User: The target is cysteine dioxygenase from Actinomycetes.

Target sequence: MTISTTTSRGSVLAATAAELAERSAEWLPRVRLDPQGRWYERLHRYDDQEIWLISWLPGQTTGLHDHGGSRGAFAVALGSLEERDLSGVREITPGRARAFGPEYVHEVRNGSFAPAVSVHVYSPPLTTMNRYDLVGDRLVRLATEEAAQW

Starting minibinder: NEEEDVPVKFNRLDYKKRELPLYKKLAENPKEYNEYVDKIFKEWAKEAKGKDKKEAEELLKKYQDFRKNLAEEAEKLVEEIKKLEKEAEKEKK

This is the structural model for those sequences.
């Protein structure tokens, strides 16, 4: 018996992120490296999704956060990133993308010695983002950020 | 929470081509970038113990070597790009 596969929402978002990461002419001239914090810029905003470009100097991190009910995906265009969630830590490199649902909490960090660049897609476009701390095995919400401020 | 690891197409030649301009951007701002990275790894090494301290010091050293040799690394990328372009042309019939 052959099990039929269906395209998930996550895999569609991941493909979008990866395709844009490969089209460097669209983003490479605009990317910056910012010692004061992660550099980020919205590349596109559509009714049903938005796409962000982020650069990461060594040690720069998001902290633990969610996406306020939006699904998302990201792909690494240059370098590598670490993703931490409740189950552990993993390295994300070009050739692999991560997709996630509306309740996923993770931290993304540049744990290497070289800069990294990544493309992120959110659907629907972000409205809020909650920040967390992990105390033992429990998430403790620290703050909520509003997308209007970005 | 519905997370998944999605294999995606990756073109090594295109990747190398986008690395080269980033090395140029690093070369344009070496002092501020270098001071930032030195600070981060030194702070990590100062506060860490045992294995973690050694790891932070090793990362700082790798970064310093990479930065010191940035021009050489850029030249290697140019040669790798030429080689990959040549291989791509041989595969056309």
């Amino acid at each position: 018996m052959t099990i039929s596969t269906t395209t998930s929402r996550g895999s569609v978002l991941a493909a979008t992120a990866a395709e844009l990461a490969e089209r460097s002419a669209e983003w490479l001239p605009r990317v910056r490296l910012d010692p004061q914090g992660r550099w980020y810029e919205r590349l596109h905003r559509y009714d049903d999704q938005e796409i962000w470009l982020i650069s990461w100097l060594p040690g720069q991190t998001t902290g633990l956060h969610d996406h306020g009910g939006s699904r998302g995906a990201f792909a690494v265009a240059l370098g590598s990133l670490e993703e931490r969630d409740l189950s552990g830590v993993r390295e994300i490199t070009p050739g692999r993308a991560r997709a996630f649902g509306p309740e996923y909490v993770h931290e993304v960090r540049n744990g290497s010695f070289a800069p990294a660049v990544s493309v992120h897609v959110y659907s629907p476009p972000l409205t809020t983002m909650n920040r967390y701390d992990l105390v033992g095995d429990r998430l403790v919400r620290l703050a909520t950020e509003e997308a209007a401020q970005w | 929470n519905e997370e998944e690891d999605v294999p995606v197409k990756f073109n090594r030649l295109d990747y190398k081509k986008r690395e080269l301009p980033l090395y140029k951007k690093l070369a344009e701002n070496p002092k501020e970038y270098n001071e930032y990275v030195d600070k981060i790894f030194k702070e990590w090494a100062k506060e860490a113990k045992g294995k973690d301290k050694k790891e932070a010091e090793e990362l700082l050293k790798k970064y310093q070597d990479f930065r010191k040799n940035l021009a050489e690394e850029a030249e290697k990328l140019v040669e790798e790009i030429k080689k990959l372009e040549k291989e791509a042309e041989k595969e056309k019939k």

Expert: All structures and binding effects here are computed estimates, not measurements.

User: How does replacing binder Phe10 with Gly and Phe66 with Leu affect complex formation?

Expert: It is predicted to be strongly disfavoured. Phe10 lies against target Pro94 and Gly95, and Phe66 against target Phe113. The variant cannot be placed reliably, perhaps because both aromatic contacts go at once.

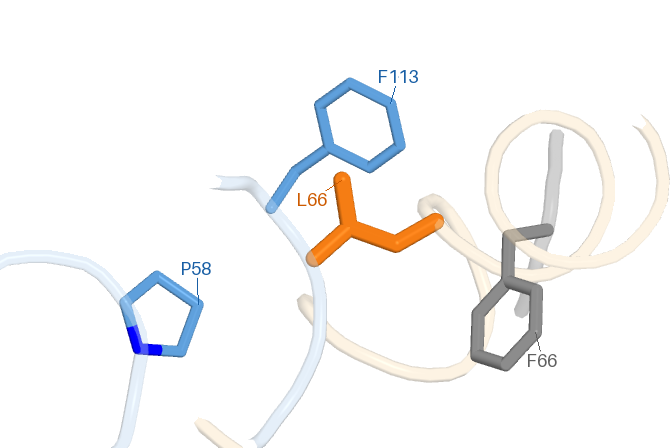
Phe66 to Leu near target Pro58 and Phe113, with old side chains gray, new ones orange and target residues blue. Only one of the repeated predictions is pictured each time, with dashes for its possible hydrogen bonds; the text goes by what most predictions agree on, which may be fewer bonds.

User: Do Glu3 to Phe and Val8 to Asn help or harm?

Expert: They harm predicted binding greatly, leaving the pose uncertain. Strand residue Glu3 rests on target Arg98, Phe100 and Tyr104, and Val8 on target Ala18, Gly95 and Arg96. Polar Asn may suit valine's snug site poorly.

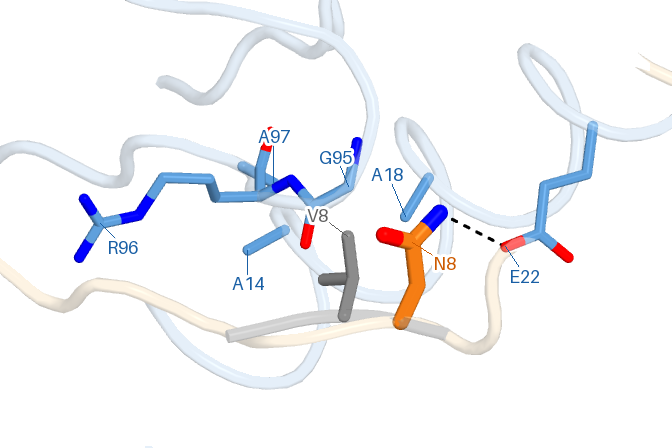
Val8 to Asn near target Ala18, Gly95 and Arg96.

User: Does Asn1 to Trp, Asp14 to Lys and Leu22 to Asp at least match the baseline?

Expert: No, it is predicted to fall far short, with no dependable pose. Lys14 should relieve repulsion from target Glu22, but Asp22 puts charge where leucine meets target Leu78, and Trp1 might disturb hydrogen bonds to target Gly101 and Glu103.

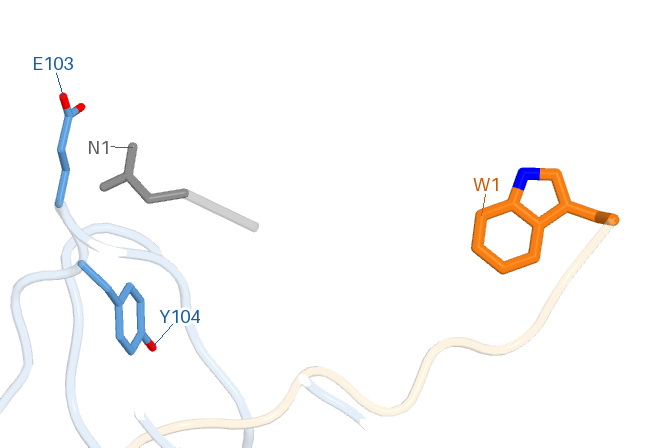
Asn1 to Trp, overlaid on the earlier pose, near target Glu103 and Tyr104.

User: Is Glu4 to Lys, Phe41 to Met and Leu59 to Glu a stronger binder?

Expert: No, it is expected to bind about as well, so the baseline stays. Lys4 keeps the hydrogen bond to target Ser8 and backbone pairing with Ala99, adding a bond to Ser11. The other two positions only graze the target.

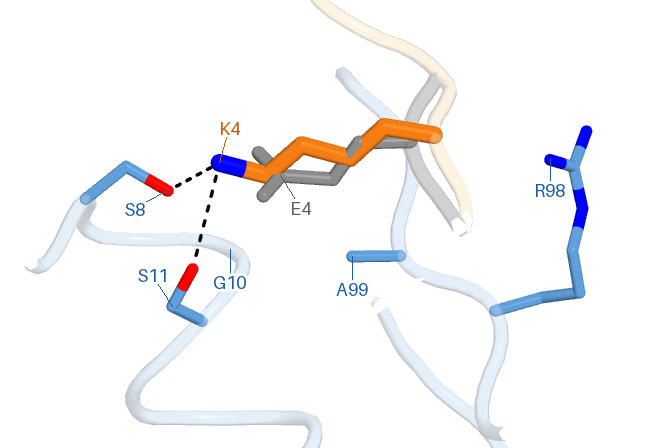
Glu4 to Lys near target Ser8, Ser11 and Ala99.

User: Would Glu2 to Asp, Glu3 to Asn and Arg18 to Pro bind better or worse?

Expert: Far worse, by prediction, with no settled pose. Glu2 forms a salt bridge with target Arg71. Arg18 forms one with target Glu22, bonds to Ala77's backbone and lies against Trp27. Proline cannot supply those bonds and may distort the first helix.

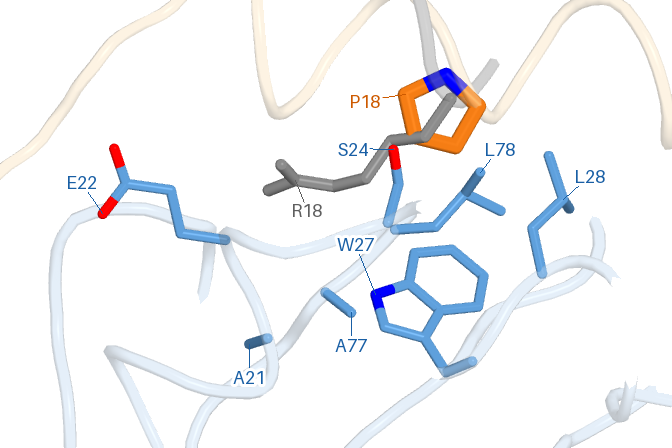
Arg18 to Pro near target Glu22, Trp27 and Ala77.

User: What do Glu19 to Asp and Phe66 to Met do to complex formation?

Expert: They are predicted to disfavour it sharply, and the placement becomes unreliable. Shorter Asp may miss target Leu78, which Glu19 touches, while Met lacks a ring to set against target Phe113.

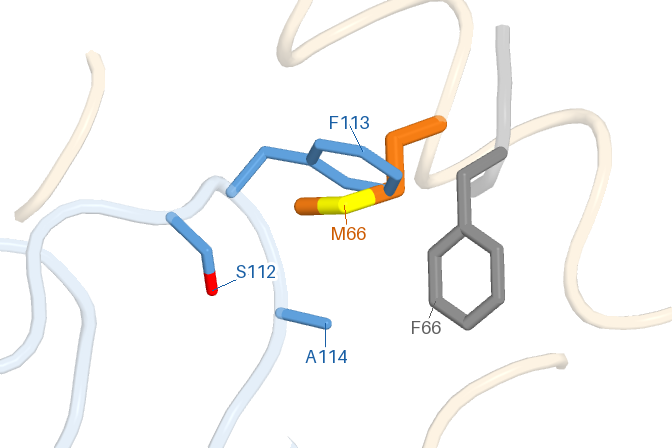
Phe66 to Met, overlaid on the earlier pose, near target Phe113.

User: Are Glu4 to Asn and Arg18 to Glu helpful or harmful?

Expert: Very harmful in the prediction, which finds no trustworthy pose. Glu4 bonds to target Ser8, but the likelier problem is position 18, where a negative charge would face its former salt-bridge partner, target Glu22.

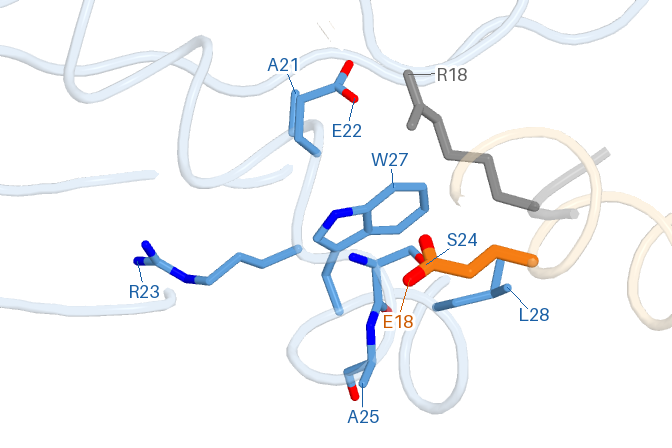
Arg18 to Glu, overlaid on the earlier pose, near target Glu22 and Trp27.

User: Does Asp14 to Asn with Glu32 to Leu clear the baseline's bar?

Expert: Yes, it is predicted to surpass it and becomes the baseline. Asn14 turns a like-charge encounter with target Glu22 into a hydrogen bond. Leu32 keeps the contact with target Pro35, using a more hydrophobic side chain. Either could explain the gain.

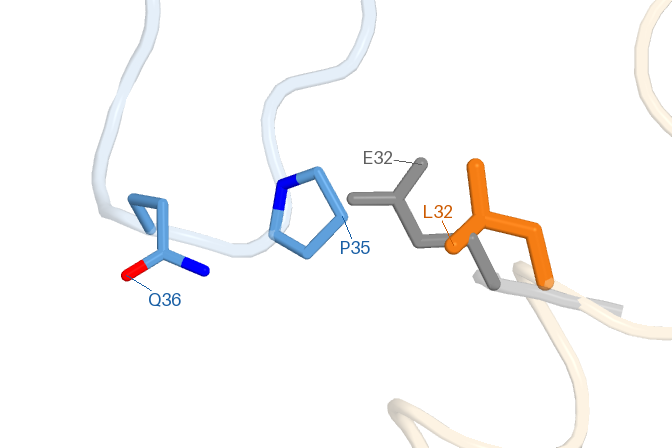
Glu32 to Leu near target Pro35 and Gln36.

User: Do Tyr15 to Leu and Lys62 to Phe strengthen binding?

Expert: No, modelled binding is much weaker. Tyr15 touches target Ala77, Leu78 and Pro94 and hydrogen-bonds to Gly79's backbone; Leu retains only Pro94. Position 62 still meets target Phe113, so losing tyrosine looks the likelier cause.

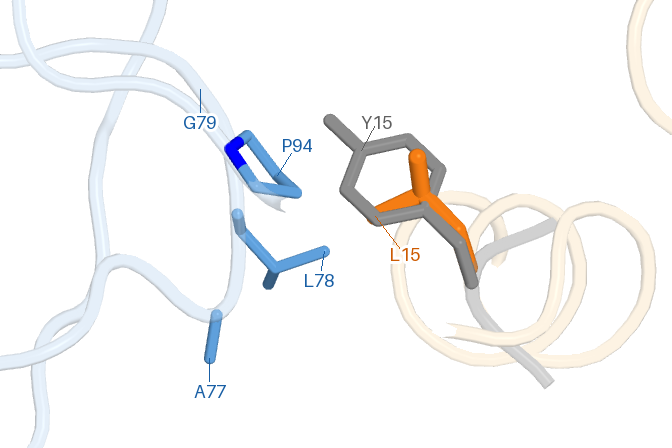
Tyr15 to Leu near target Ala77, Leu78, Gly79 and Pro94.

User: Better or worse with Glu4 to Lys, Lys9 to Leu and Tyr15 to Lys?

Expert: Much worse, as computed, and the pose is doubtful. Lys4 was tolerated earlier and Lys9 only brushes target Glu22. That points to Lys15, which brings charge to the nonpolar patch around target Leu78.

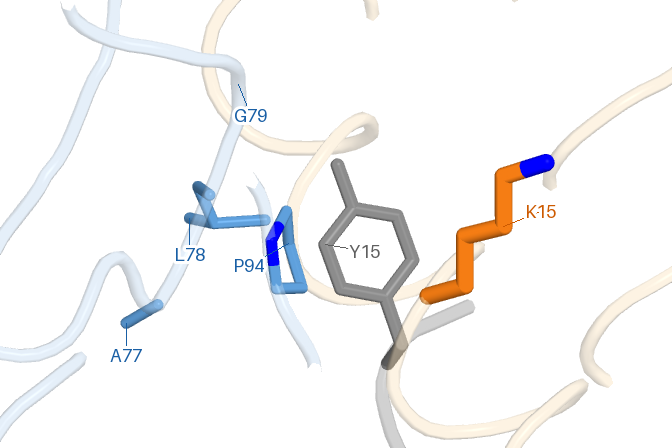
Tyr15 to Lys, overlaid on the earlier pose, near target Leu78 and Pro94.

User: How does the complex fare with Phe10 to His and Leu22 to Met?

Expert: Its formation is predicted to be heavily disfavoured. His10 still meets target Pro94 and Gly95, while Met22 trades target Pro115 for Leu33 and Leu78. Binder Tyr36 loses its hydrogen bond to target Pro58, but the contacts hardly explain so large a drop.

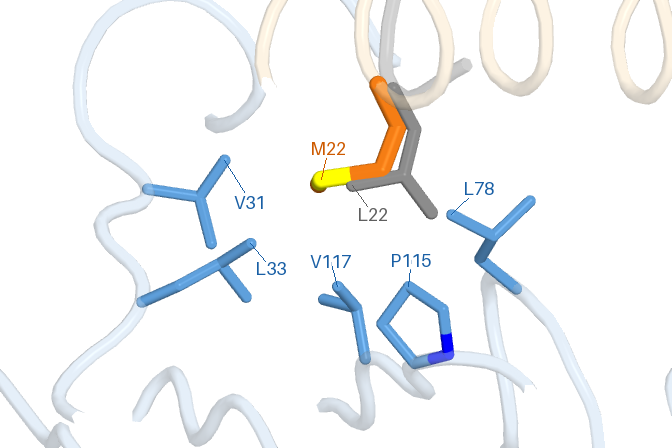
Leu22 to Met near target Leu33, Leu78 and Pro115.

User: Do Trp44 to Tyr and Phe66 to Val help?

Expert: They harm predicted binding badly. Trp44 reaches target Gly59 and Phe66 reaches target Phe113. Neither smaller replacement holds a lasting contact, suggesting that reach matters here.

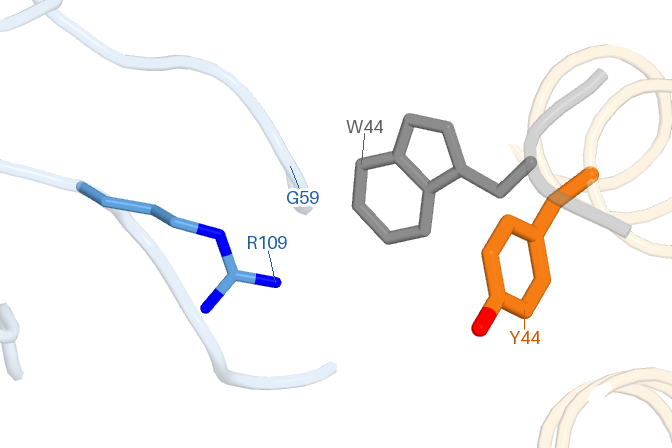
Trp44 to Tyr near target Gly59 and Arg109.

User: Is Val6 to Ile with Pro7 to Glu as good as the baseline?

Expert: No, it is expected to fall well short, with an uncertain placement. Val6 fits against target Ser11 and Ala14 and pairs with Ala97's backbone; Pro7 touches target Arg96. Extra bulk or lost rigidity could upset this strand.

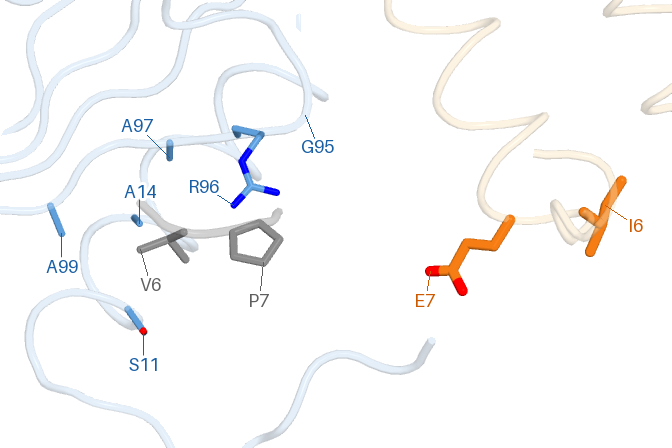
Val6 to Ile and Pro7 to Glu, overlaid on the earlier pose, near target Ala14, Arg96 and Ala97.

User: Do Leu22 to Tyr and Leu32 to Tyr make a stronger binder?

Expert: No, a weaker one, by prediction. Tyr22 adds target Leu28 and Leu78 to its Pro115 contact, and Tyr32 shifts from target Pro35 to Leu33. Binder Tyr36 loses target Leu57 and its bond to Pro58, so the rings may displace the second helix.

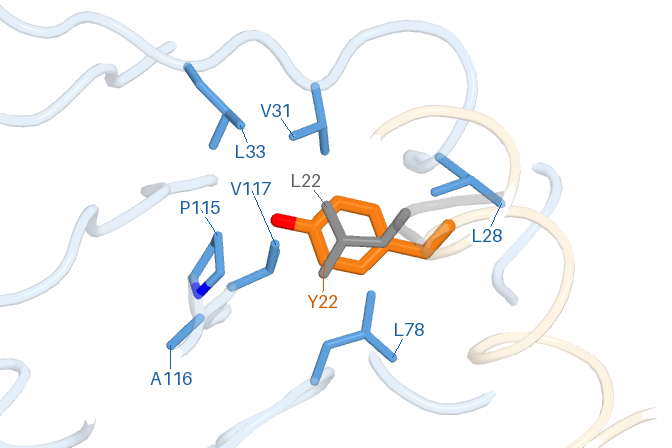
Leu22 to Tyr near target Leu28, Leu78 and Pro115.

User: Would Glu4 to Tyr with Tyr63 to Ser bind better or worse?

Expert: Better, as modelled, and both are carried forward. Tyr4 keeps glutamate's hydrogen bonds, adds one to target Gly10's backbone and leans on Ala99. Binder Glu3 and Asp5 gain salt bridges to target Arg98. Ser63 nearly loses target Phe113, so the strand probably supplies the gain.

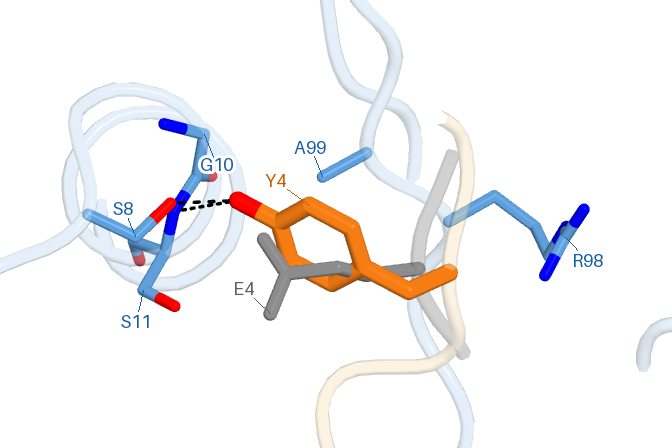
Glu4 to Tyr near target Ser8, Gly10 and Ala99.

User: What about complex formation with Pro21 to His, Tyr33 to Phe and Val37 to Phe?

Expert: It is predicted to be favoured, making this the baseline. His21 adds a backbone hydrogen bond with target Leu28, which proline only touches. Phe33 gives up a bond to target Phe113 and contacts with Pro58 and Pro115, but gains nonpolar Leu33 and Pro35. Phe37 still meets target Pro58. Their separate shares are unknown.

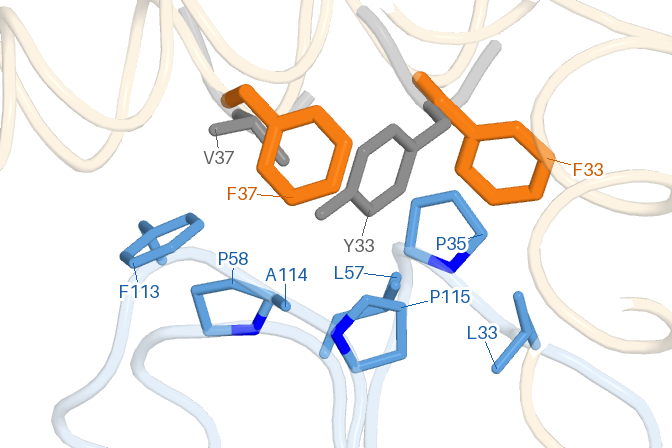
Tyr33 to Phe and Val37 to Phe near target Leu33, Pro35, Leu57 and Pro58.

User: Do Leu22 to Ile and Ala88 to Ile help or harm?

Expert: Neither, really, in the prediction, so the baseline stands. Ile22 preserves the hydrophobic contacts with target Leu33 and Leu78 and adds Pro115. Position 88 stays clear of the target.

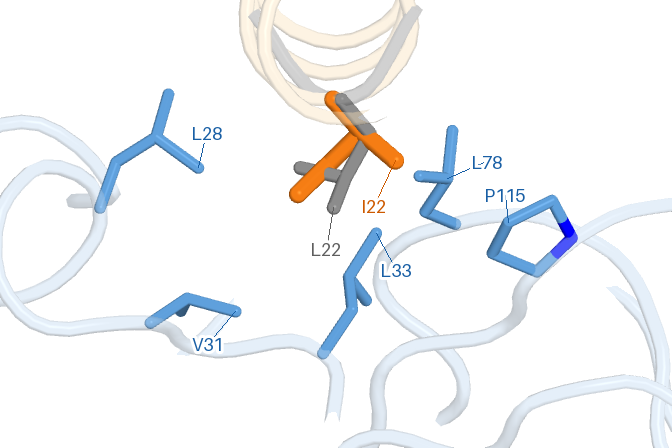
Leu22 to Ile near target Leu33, Leu78 and Pro115.

User: Does Lys9 to Glu, Glu19 to Lys and Phe66 to His match the baseline?

Expert: No, predicted binding falls short. Lys19 still touches target Leu78 and His66 target Phe113, so the contacts give no clear reason. Glu9 near target Glu22, or the more polar ring at 66, may cost something.

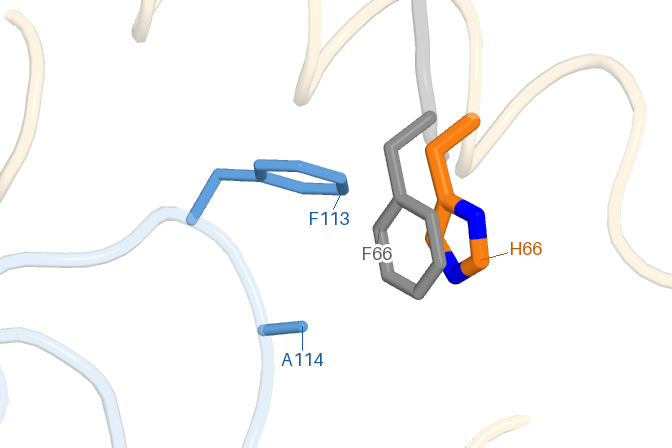
Phe66 to His near target Phe113 and Ala114.

User: Which design is best overall?

Expert: The one carrying Tyr4, Asn14, His21, Leu32, Phe33, Phe37 and Ser63, predicted to bind far better than the start, with a confidently modelled interface.

Its sequence: NEEYDVPVKFNRLNYKKRELHLYKKLAENPKLFNEYFDKIFKEWAKEAKGKDKKEAEELLKKSQDFRKNLAEEAEKLVEEIKKLEKEAEKEKK

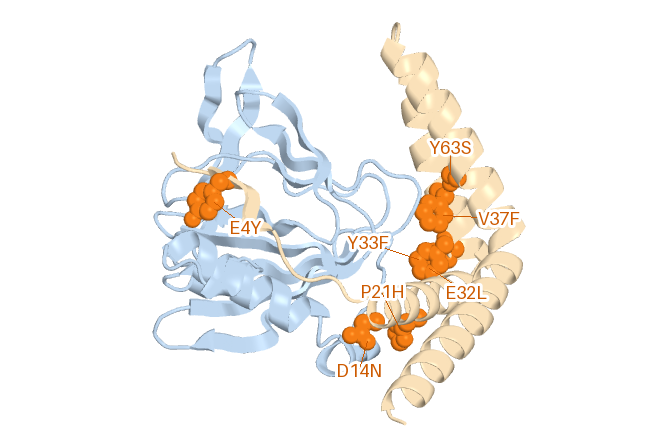
The final complex, with the target pale blue, the binder pale orange and changed side chains as orange spheres.

User: What does this target want from a binder?

Expert: The predictions favour a strand pairing with target Gly95 to Gly101, with acids at binder positions 2, 3 and 5 facing target arginines, Tyr4 hydrogen-bonding and compact valines at 6 and 8. They favour Phe10 and Tyr15 around target Pro94, with Arg18 and neutral Asn14 facing target Glu22.

Further along, they favour His21 by target Leu28, Leu or Ile at 22, and Leu32, Phe33, Tyr36 and Phe37 over the nonpolar patch around target Pro35 and Pro58. Large rings suit 44 and 66, reaching target Gly59 and Phe113.

They argue against replacing Tyr15, Arg18 or Phe66, putting charge or a bulky ring at 22, and placing acids beside target Glu22. Because the replacements come in groups, each single-position preference remains an inference.